Student: The target is a DUF952 domain-containing protein from Oscillatoriales.
Target sequence: MKAIPDIAFRLLQQALIKNFPKPSMEYIYHLASPAWFQAQKINSEYLPEQFSEDGFIHCCYPNQLLGVLSRYFQNTEHLMLLVIDRDKVSCDVVDENTHGGTELFPHIYGALPLAAVLRTYPLTRNEKGIFDLPE
Starting binder, a nanobody numbered sequentially along its chain: QVQLVETGGGLVQAGGSLRLSCATSGFDFSGSRMGWYRQAPGKERELVASIASTGYTYYADSVKGRFTISRDNAKNTISLEMNSLKPDDTAVYYCNIIRPFGASERNWGQGTQVTVSS

Predicted structure:
């Protein structure tokens, strides 16, 4: 006798899939100074050093990371990559450019809750001078 | 050469209003994010407001609801309308370009003095 749970299990799986929206899988990245980020980890929120001058946190999408590193971080040996769940950021996140080009970058207009930081990766340059990126 | 010339400061009583203007030249103004900053004696310069090339605005908490930043791309100017002024708003006000990812050195103009008397 006996496999009644199999049918109920399938019906439950179908109901769960239909009744719950898929979570957002869109991640945005922020490149932090490792020392600055570590100094702020005891707080519940993070602000980069430049926030007082810029008014937002500079971010990028994963497909923009290499371009950002090559254009804006050529003289930096160590960075901390923060992987951010955009859906957990409580303030405005606005896709915009900062100099009139066509490429848009996500900007966080307020403090970043550390709960929104899903992972961190230290970035260090390899022997060819290129940052080893996580997959 | 980038030039930034601030005007419109002065002495005003608390509760009063002023409108600051920043004339710019020497860069792609319409494509640039611009900011107003202030520096009181003995304090660090702080961002007061910014406006993106797209028109999106940011305001420091201390000035929200009282200050309005705007831009005029035809004249290459930005402005700061300051209402309900308080003695704590007393400072030299500066405008400047906000560059991507905090890149590059900044050149500051002379600024314009705002003094709010009680």
């Amino acid at each position: 006798m006996k496999a009644i749970p199999d049918i109920a299990f399938r019906l439950l799986q179908q109901a769960l899939i239909k009744n719950f929206p898929k979570p957002s899988m869109e991640y945005i990245y922020h490149l932090a100074s490792p020392a600055w980020f570590q100094a702020q980890k005891i707080n519940s929120e993070y602000l980069p050093e430049q926030f007082s001058e810029d008014g937002f946190i500079h971010c990028c999408y994963p497909n923009q990371l290499l371009g950002v590193l090559s254009r804006y971080f050529q003289n930096t040996e160590h960075l901390m990559l923060l992987v951010i769940d955009r859906d957990k950021v409580s303030c405005d996140v606005v896709d915009e450019n900062t100099h009139g080009g066509t490429e848009l970058f996500p900007h966080i207009y307020g403090a970043l809750p550390l709960a929104a930081v899903l992972r961190t990766y230290p970035l260090t340059r390899n022997e060819k001078g290129i940052f080893d990126l996580p997959e | 050469q980038v030039q930034l010339v601030e005007t419109g400061g002065g002495l005003v009583q608390a509760g009063g209003s002023l409108r600051l203007s920043c004339a710019t030249s020497g860069f792609d103004f319409s494509g640039s994010r611009m900011g107003w900053y202030r520096q009181a004696p003995g304090k660090e310069r702080e961002l007061v407001a910014s406006i993106a090339s797209t028109g999106y605005t940011y305001y420091a908490d201390s000035v929200k609801g009282r200050f309005t930043i705007s831009r005029d791309n035809a004249k290459n100017t930005i402005s700061l309308e300051m209402n309900s002024l308080k003695p704590d708003d007393t400072a030299v006000y500066y405008c400047n370009i906000i560059r991507p990812f905090g890149a590059s050195e900044r050149n500051w103009g002379q600024g314009t003095q705002v003094t709010v008397s009680s």
Every structure, gain, loss and tie discussed here is a computed estimate, not a measurement. The starting design is the first reference. Up, down or flat: how does Tyr56→Asp + Arg106→Lys, one change in CDR2 and one in CDR3, affect predicted binding?

Tutor: Down, by prediction, so the reference stays. Tyr56→Asp swaps a large aromatic ring for a short, negatively charged side chain, while Arg106→Lys keeps the positive charge. Neither version has a settled predicted pose, so contacts can't explain the drop or divide the blame.

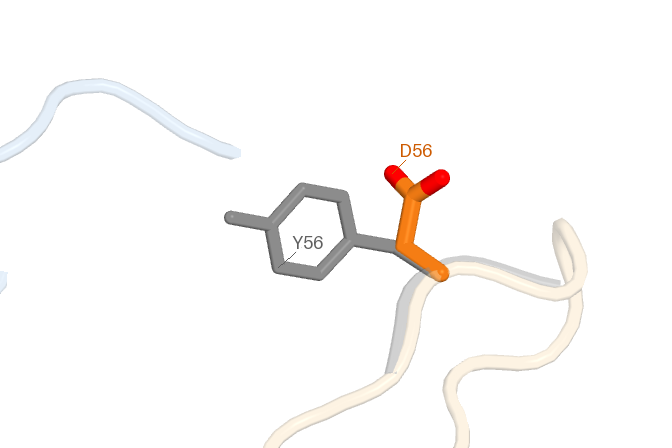
Close-up of Tyr56→Asp, with the old side chain gray, the new one orange and target residues in blue, though none is close enough to be drawn. Here and below, any dashes link polar atoms that lie close in one sampled model; only those that persist from model to model count as bonds in the text.

Student: Next, Tyr56→Phe + Ile98→Val, in CDR2 and CDR3. Is this variant a weaker or stronger partner for the target?

Tutor: Weaker, the prediction says, and the reference is unchanged. Phe keeps the ring of Tyr56 but loses its hydroxyl; Val is one carbon shorter than Ile. Both are modest changes, yet together they cost something. With no reliable pose on either side, the contacts don't show which matters.

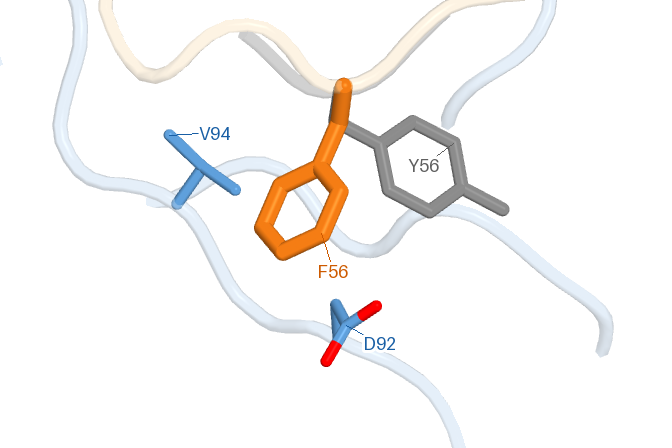
Close-up of Tyr56→Phe, with the target's Asp92 and Val94 drawn.

Student: Will Ser32→Arg + Tyr56→Asp + Ile98→Tyr + Arg99→Lys let the binder engage the target more strongly? That is one change in CDR1, one in CDR2 and two in CDR3.

Tutor: No, less strongly, as modelled; the reference stays. The set adds a positive charge at 32, puts a negative one at 56, and makes 98 bulkier and more polar. The interface is still unresolved in the models, so this round judges only the combination.

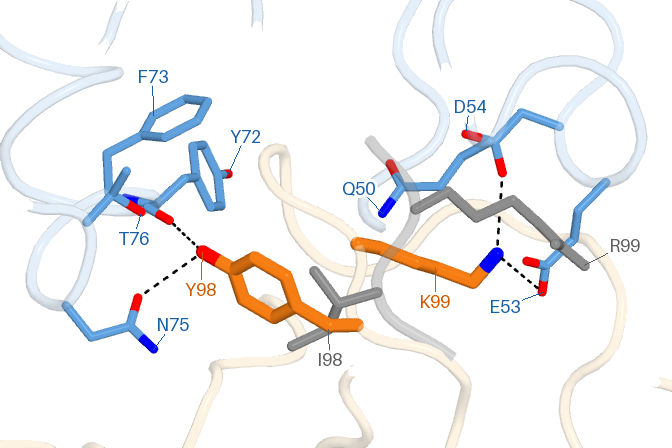
Close-up of Ile98→Tyr and Arg99→Lys, with the target's Gln50, Glu53, Asp54, Tyr72, Phe73, Asn75 and Thr76 drawn.

Student: Up, down or flat for Tyr56→Arg + Arg106→Tyr? In effect, the CDR2 and CDR3 residues trade places.

Tutor: Down, according to the prediction, and the reference holds. The same two side chains are present, but the ring and the positive charge have swapped positions. Where they sit may matter as much as having them, though without a dependable pose that is only an inference.

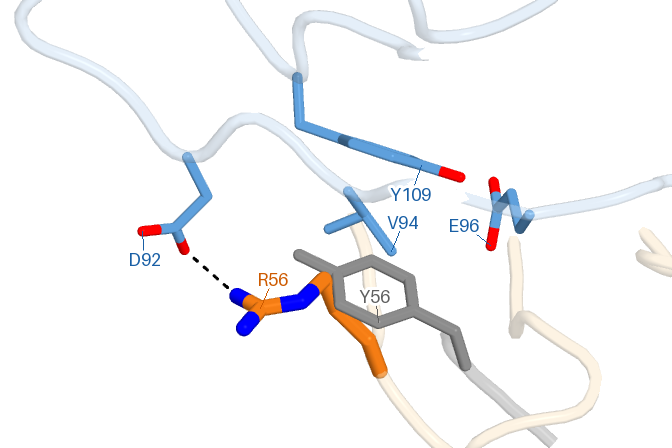
Close-up of Tyr56→Arg, with the target's Asp92, Val94, Glu96 and Tyr109 drawn.

Student: Now a single change in CDR2, Thr54→Arg. Does it make a weaker or stronger partner?

Tutor: Apparently neither: predicted binding is about the same, and the reference is kept. A small polar side chain becomes a long, positively charged one with no clear effect. The unsettled poses give no contact to explain why.

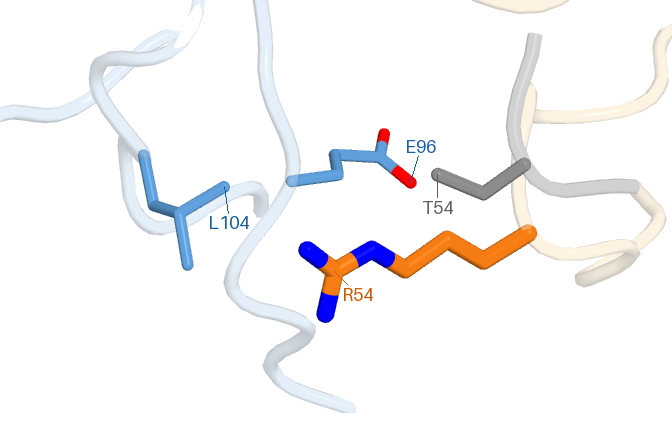
Close-up of Thr54→Arg, with the target's Glu96 and Leu104 drawn.

Student: Will Ser32→Tyr + Phe101→Leu + Ser104→Thr + Glu105→Asp, one change in CDR1 and three in CDR3, give stronger engagement?

Tutor: Yes, more strongly, by prediction, and this variant becomes the reference. It also has a confident modelled pose, which the start lacked. Tyr32 lies against the target's His99 and Gly100, and Leu101 nestles against His58 and Tyr72. Thr104 has no lasting contact, and Asp105 sits near Glu53, where two negative charges should repel. The four changes came together, so none can claim the gain.

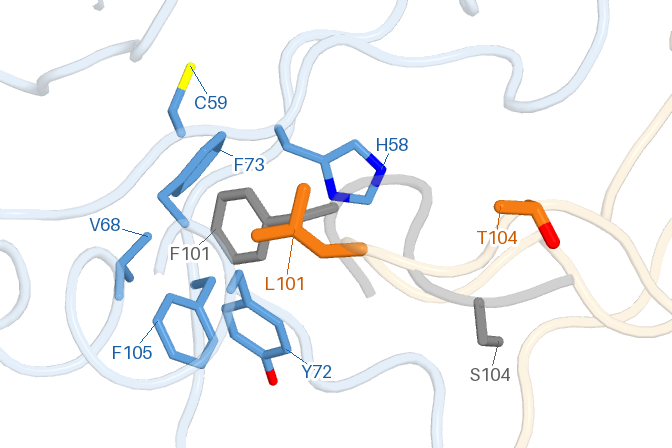
Close-up of Phe101→Leu and Ser104→Thr, with the target's His58, Cys59, Val68, Tyr72, Phe73 and Phe105 drawn.

Student: From that new reference, up, down or flat for Gly31→Thr in CDR1?

Tutor: Up, as predicted, so Thr31 is carried forward. Gly31 already pairs with the target's Gly100, backbone to backbone. Thr31 keeps that hydrogen bond and adds side-chain packing against Gly100, although Ile98 loses its contact with Asp54. The likely benefit is the extra surface, since glycine has no side chain to offer.

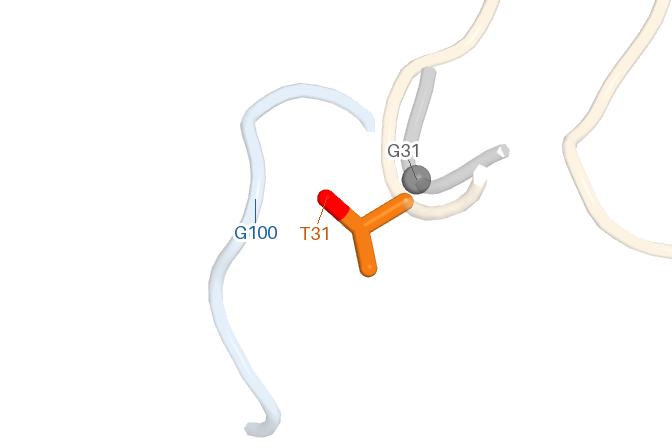
Close-up of Gly31→Thr, with the target's Gly100 drawn.

Student: Next door is Arg33, also in CDR1. Is the Arg33→Thr variant a weaker or stronger partner?

Tutor: Much weaker, in the models, and the reference stays. Arg33 forms a salt bridge with the target's Glu96, hydrogen-bonds to Tyr109, packs on Thr98 and Tyr109, and pairs with Thr98 through its backbone. The Thr33 variant has no confident pose. Thr has no charge to offer Glu96, which is a plausible clue but not a proven cause.

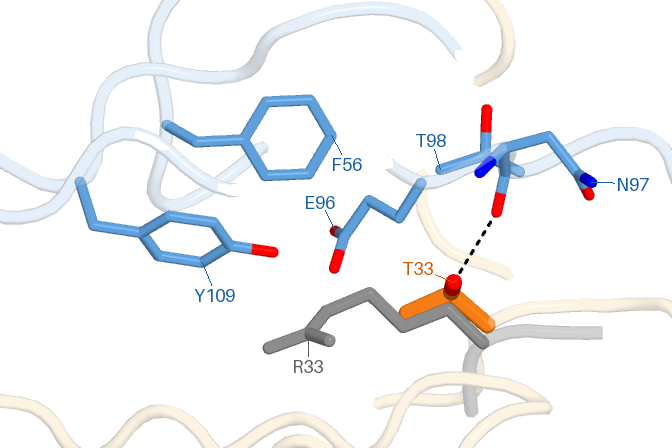
Close-up of Arg33→Thr, with the target's Phe56, Glu96, Asn97, Thr98 and Tyr109 drawn.

Student: Suppose that change comes with one in CDR3: Arg33→Thr + Ile97→Leu. Does the binder engage more strongly?

Tutor: Yes, far more strongly, by prediction, and the pair becomes the reference. Thr33 still gives up the side-chain bonds to Glu96 and Tyr109, but keeps its backbone bond and packing at Thr98. Ile98 now packs on His99, and Asp105 is no longer crowded against Glu53. Leu97, like Ile97, only grazes His99, so its own contacts don't explain the reversal. Thr33 did badly with Ile97, so the result belongs to the pair; Leu97 hasn't been tried alone.

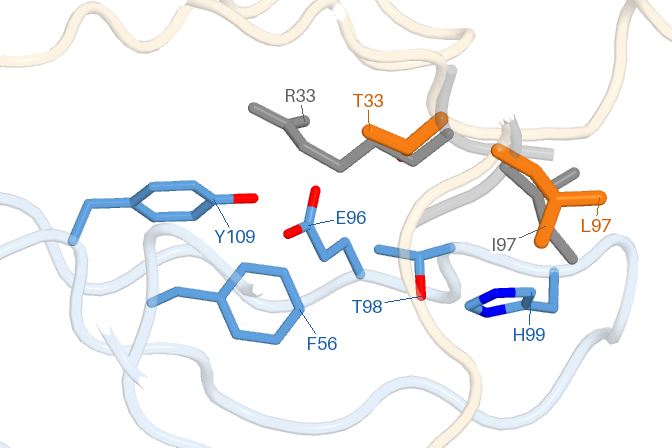
Close-up of Arg33→Thr and Ile97→Leu, with the target's Phe56, Glu96, Thr98, His99 and Tyr109 drawn.

Student: With that as the reference, up, down or flat for Arg99→Lys in CDR3?

Tutor: Flat, in the prediction, and the reference keeps Arg99. Arg99 packs on the target's Gln50 and forms a salt bridge with Asp54. Lys99 turns to Glu53 instead, with a salt bridge and packing there. Either positive side chain finds an acidic partner, which probably accounts for the tie.

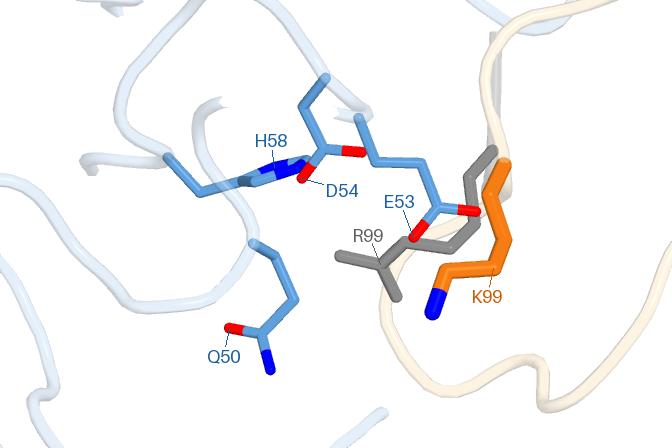
Close-up of Arg99→Lys, with the target's Gln50, Glu53, Asp54 and His58 drawn.

Student: What about Thr31→Gly + Thr33→Arg + Leu97→Ile + Leu101→Trp? Three of these restore starting residues, and Trp101 is new. Weaker or stronger?

Tutor: Far weaker, it is predicted, and the reference stands. Yet contacts are gained: Trp101 spreads over Leu31, His58, Cys59, Val68, Tyr72 and Phe73, and Arg33 reaches Phe56, Thr98 and Tyr109. Against that, Ile98 loses its packing and backbone hydrogen bond at His99, and Arg99 leaves Gln50. A larger contact area evidently doesn't guarantee a better prediction, and four joint changes can't be untangled.

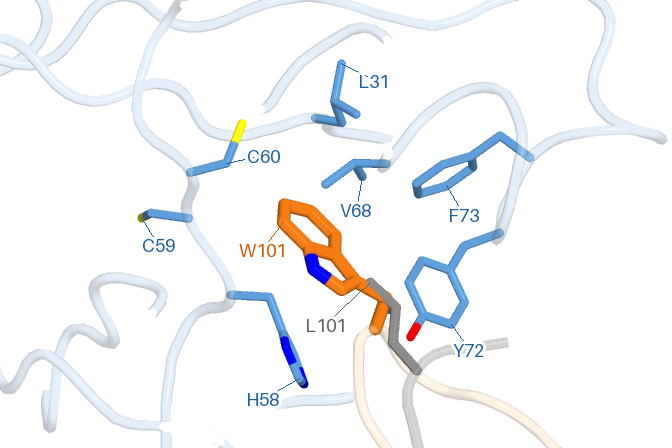
Close-up of Leu101→Trp, with the target's Leu31, His58, Cys59, Cys60, Val68, Tyr72 and Phe73 drawn.

Student: Will Thr33→His, alone in CDR1, let the binder engage more strongly?

Tutor: No, far less strongly, as computed; the reference is unchanged. His33 keeps the contacts at Thr98 and adds a hydrogen bond and packing at Glu96. Elsewhere, Ile98 loses both its contacts with His99, and Leu47 no longer packs on Glu53. Perhaps the bulkier ring disturbs its surroundings, so a local gain costs more across the interface.

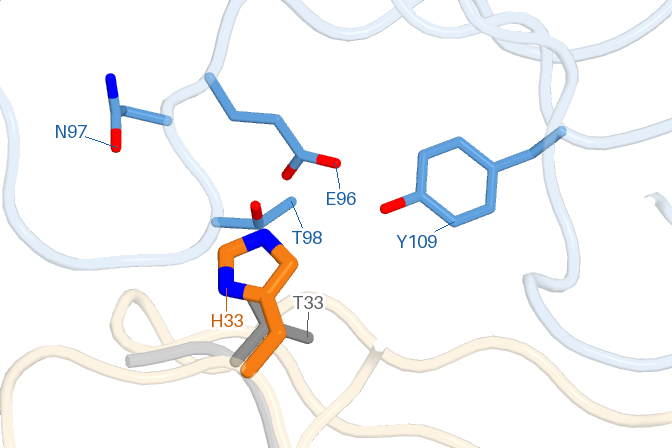
Close-up of Thr33→His, with the target's Glu96, Asn97, Thr98 and Tyr109 drawn.

Student: Up, down or flat for Thr33→Glu + Tyr58→Trp, in CDR1 and CDR2?

Tutor: Sharply down, by prediction, and the reference stays. In the reference, Tyr58 packs on the target's Phe51, Gly55 and Tyr109; the variant has no trustworthy pose. Glu33 would bring a negative charge towards Glu96, a likely source of repulsion, but the part played by Trp58 can't be separated.

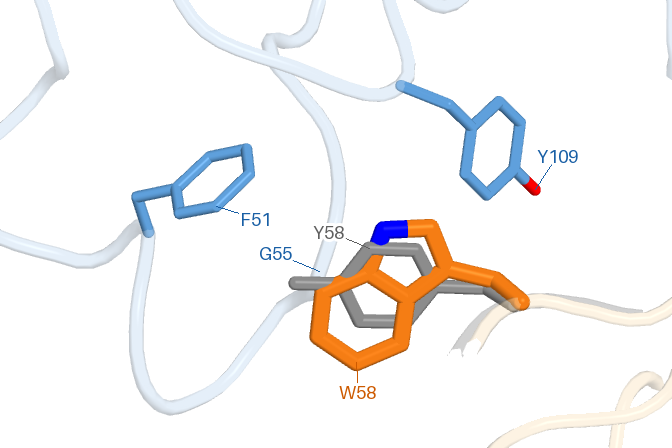
Close-up of Tyr58→Trp, with the target's Phe51, Gly55 and Tyr109 drawn.

Student: Then Tyr32→Pro + Pro100→Thr, in CDR1 and CDR3. Weaker or stronger?

Tutor: Much weaker, the models suggest, so the reference holds. Tyr32 and Pro100 both pack on His99. Thr100 still does, but Pro32 makes only a glancing contact there. Ile98 also leaves His99, and Thr31 loses its backbone bond to Gly100. Losing the aromatic ring at 32 is a reasonable suspect, though not an isolated one.

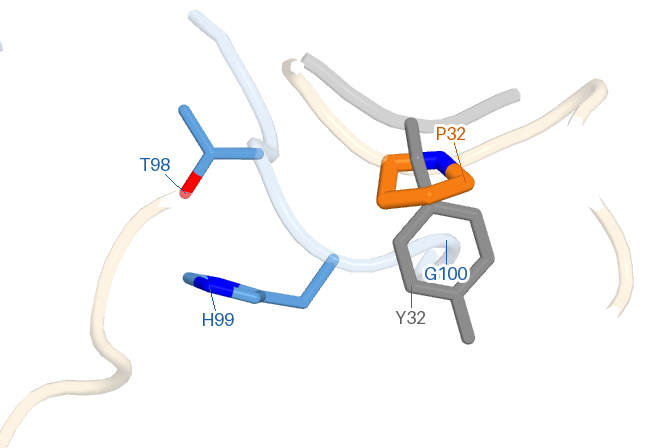
Close-up of Tyr32→Pro, with the target's Thr98, His99 and Gly100 drawn.

Student: Will Tyr58→Phe + Arg99→Tyr, in CDR2 and CDR3, strengthen the engagement?

Tutor: No, it is predicted to be far weaker, and the reference stays. Phe58 keeps all of Tyr58's packing. Tyr99, however, has no positive charge, so the salt bridge with Asp54 goes, and it scarcely meets the target. Arg106 picks up a salt bridge with Asp54, but Ile98 and Leu47 lose packing. The contacts point towards position 99, without ruling out a cost from the missing hydroxyl at 58.

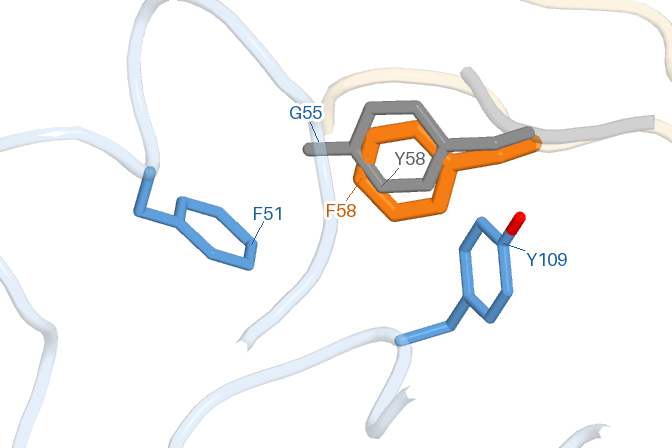
Close-up of Tyr58→Phe, with the target's Phe51, Gly55 and Tyr109 drawn.

Student: And Ile98→Val by itself in CDR3: up, down or flat?

Tutor: Down by a wide margin, in the prediction, and the reference is kept. Ile98 packs on Phe56 and His99 and hydrogen-bonds to His99 through its backbone. Val98 keeps only the Phe56 contact. The backbone bonds of Thr31 and Thr33 vanish too, as does Leu47's packing on Glu53. The shorter side chain probably fills this spot less well.

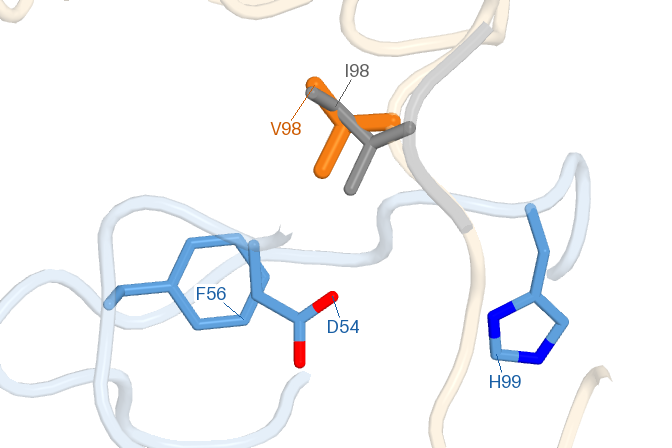
Close-up of Ile98→Val, with the target's Asp54, Phe56 and His99 drawn.

Student: Which design is best overall, then?

Tutor: The one carrying Thr31, Tyr32, Thr33, Leu97, Leu101, Thr104 and Asp105, complete since Arg33→Thr + Ile97→Leu. It is predicted to be far better than the start.
Final binder sequence: QVQLVETGGGLVQAGGSLRLSCATSGFDFSTYTMGWYRQAPGKERELVASIASTGYTYYADSVKGRFTISRDNAKNTISLEMNSLKPDDTAVYYCNLIRPLGATDRNWGQGTQVTVSS

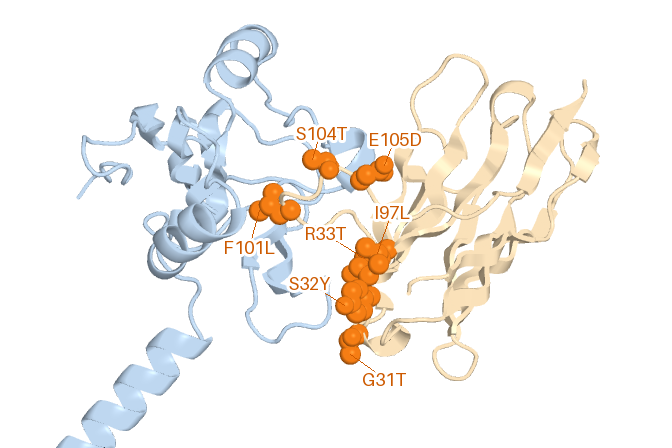
The whole final complex, with the target pale blue, the binder pale orange and the side chains that differ from the start shown as orange spheres.

Student: So what does this target want from a binder?

Tutor: The predictions favor a CDR1 that runs along the target's Thr98 to Gly100: Thr31 and Thr33 pair through their backbones, and aromatic Tyr32 covers His99. At 33, a small Thr works alongside Leu97 but not Ile97; His is predicted to hurt, and Glu did badly in a joint change.

In CDR2, keep the tyrosines. Tyr56 hydrogen-bonds to Asp92 and packs on Val94 and Tyr109, while Tyr58 covers Phe51, Gly55 and Tyr109. Every replacement tried at either position came with other changes and fared worse, so that advice is tentative.

In CDR3, Ile98 needs its full greasy bulk against Phe56 and His99; even Val is too little. Position 99 wants a positive charge facing Glu53 and Asp54, and Arg or Lys will do. Arg106 also bridges to Glu53, though its replacements were never tested alone. Leu101 suits the patch at His58 and Tyr72, and the larger Trp brought no predicted benefit in its one joint trial.

Avoid adding negative charge near Glu53, Asp54, Asp92 or Glu96, and don't trade the contacts at His99 for extra ones elsewhere.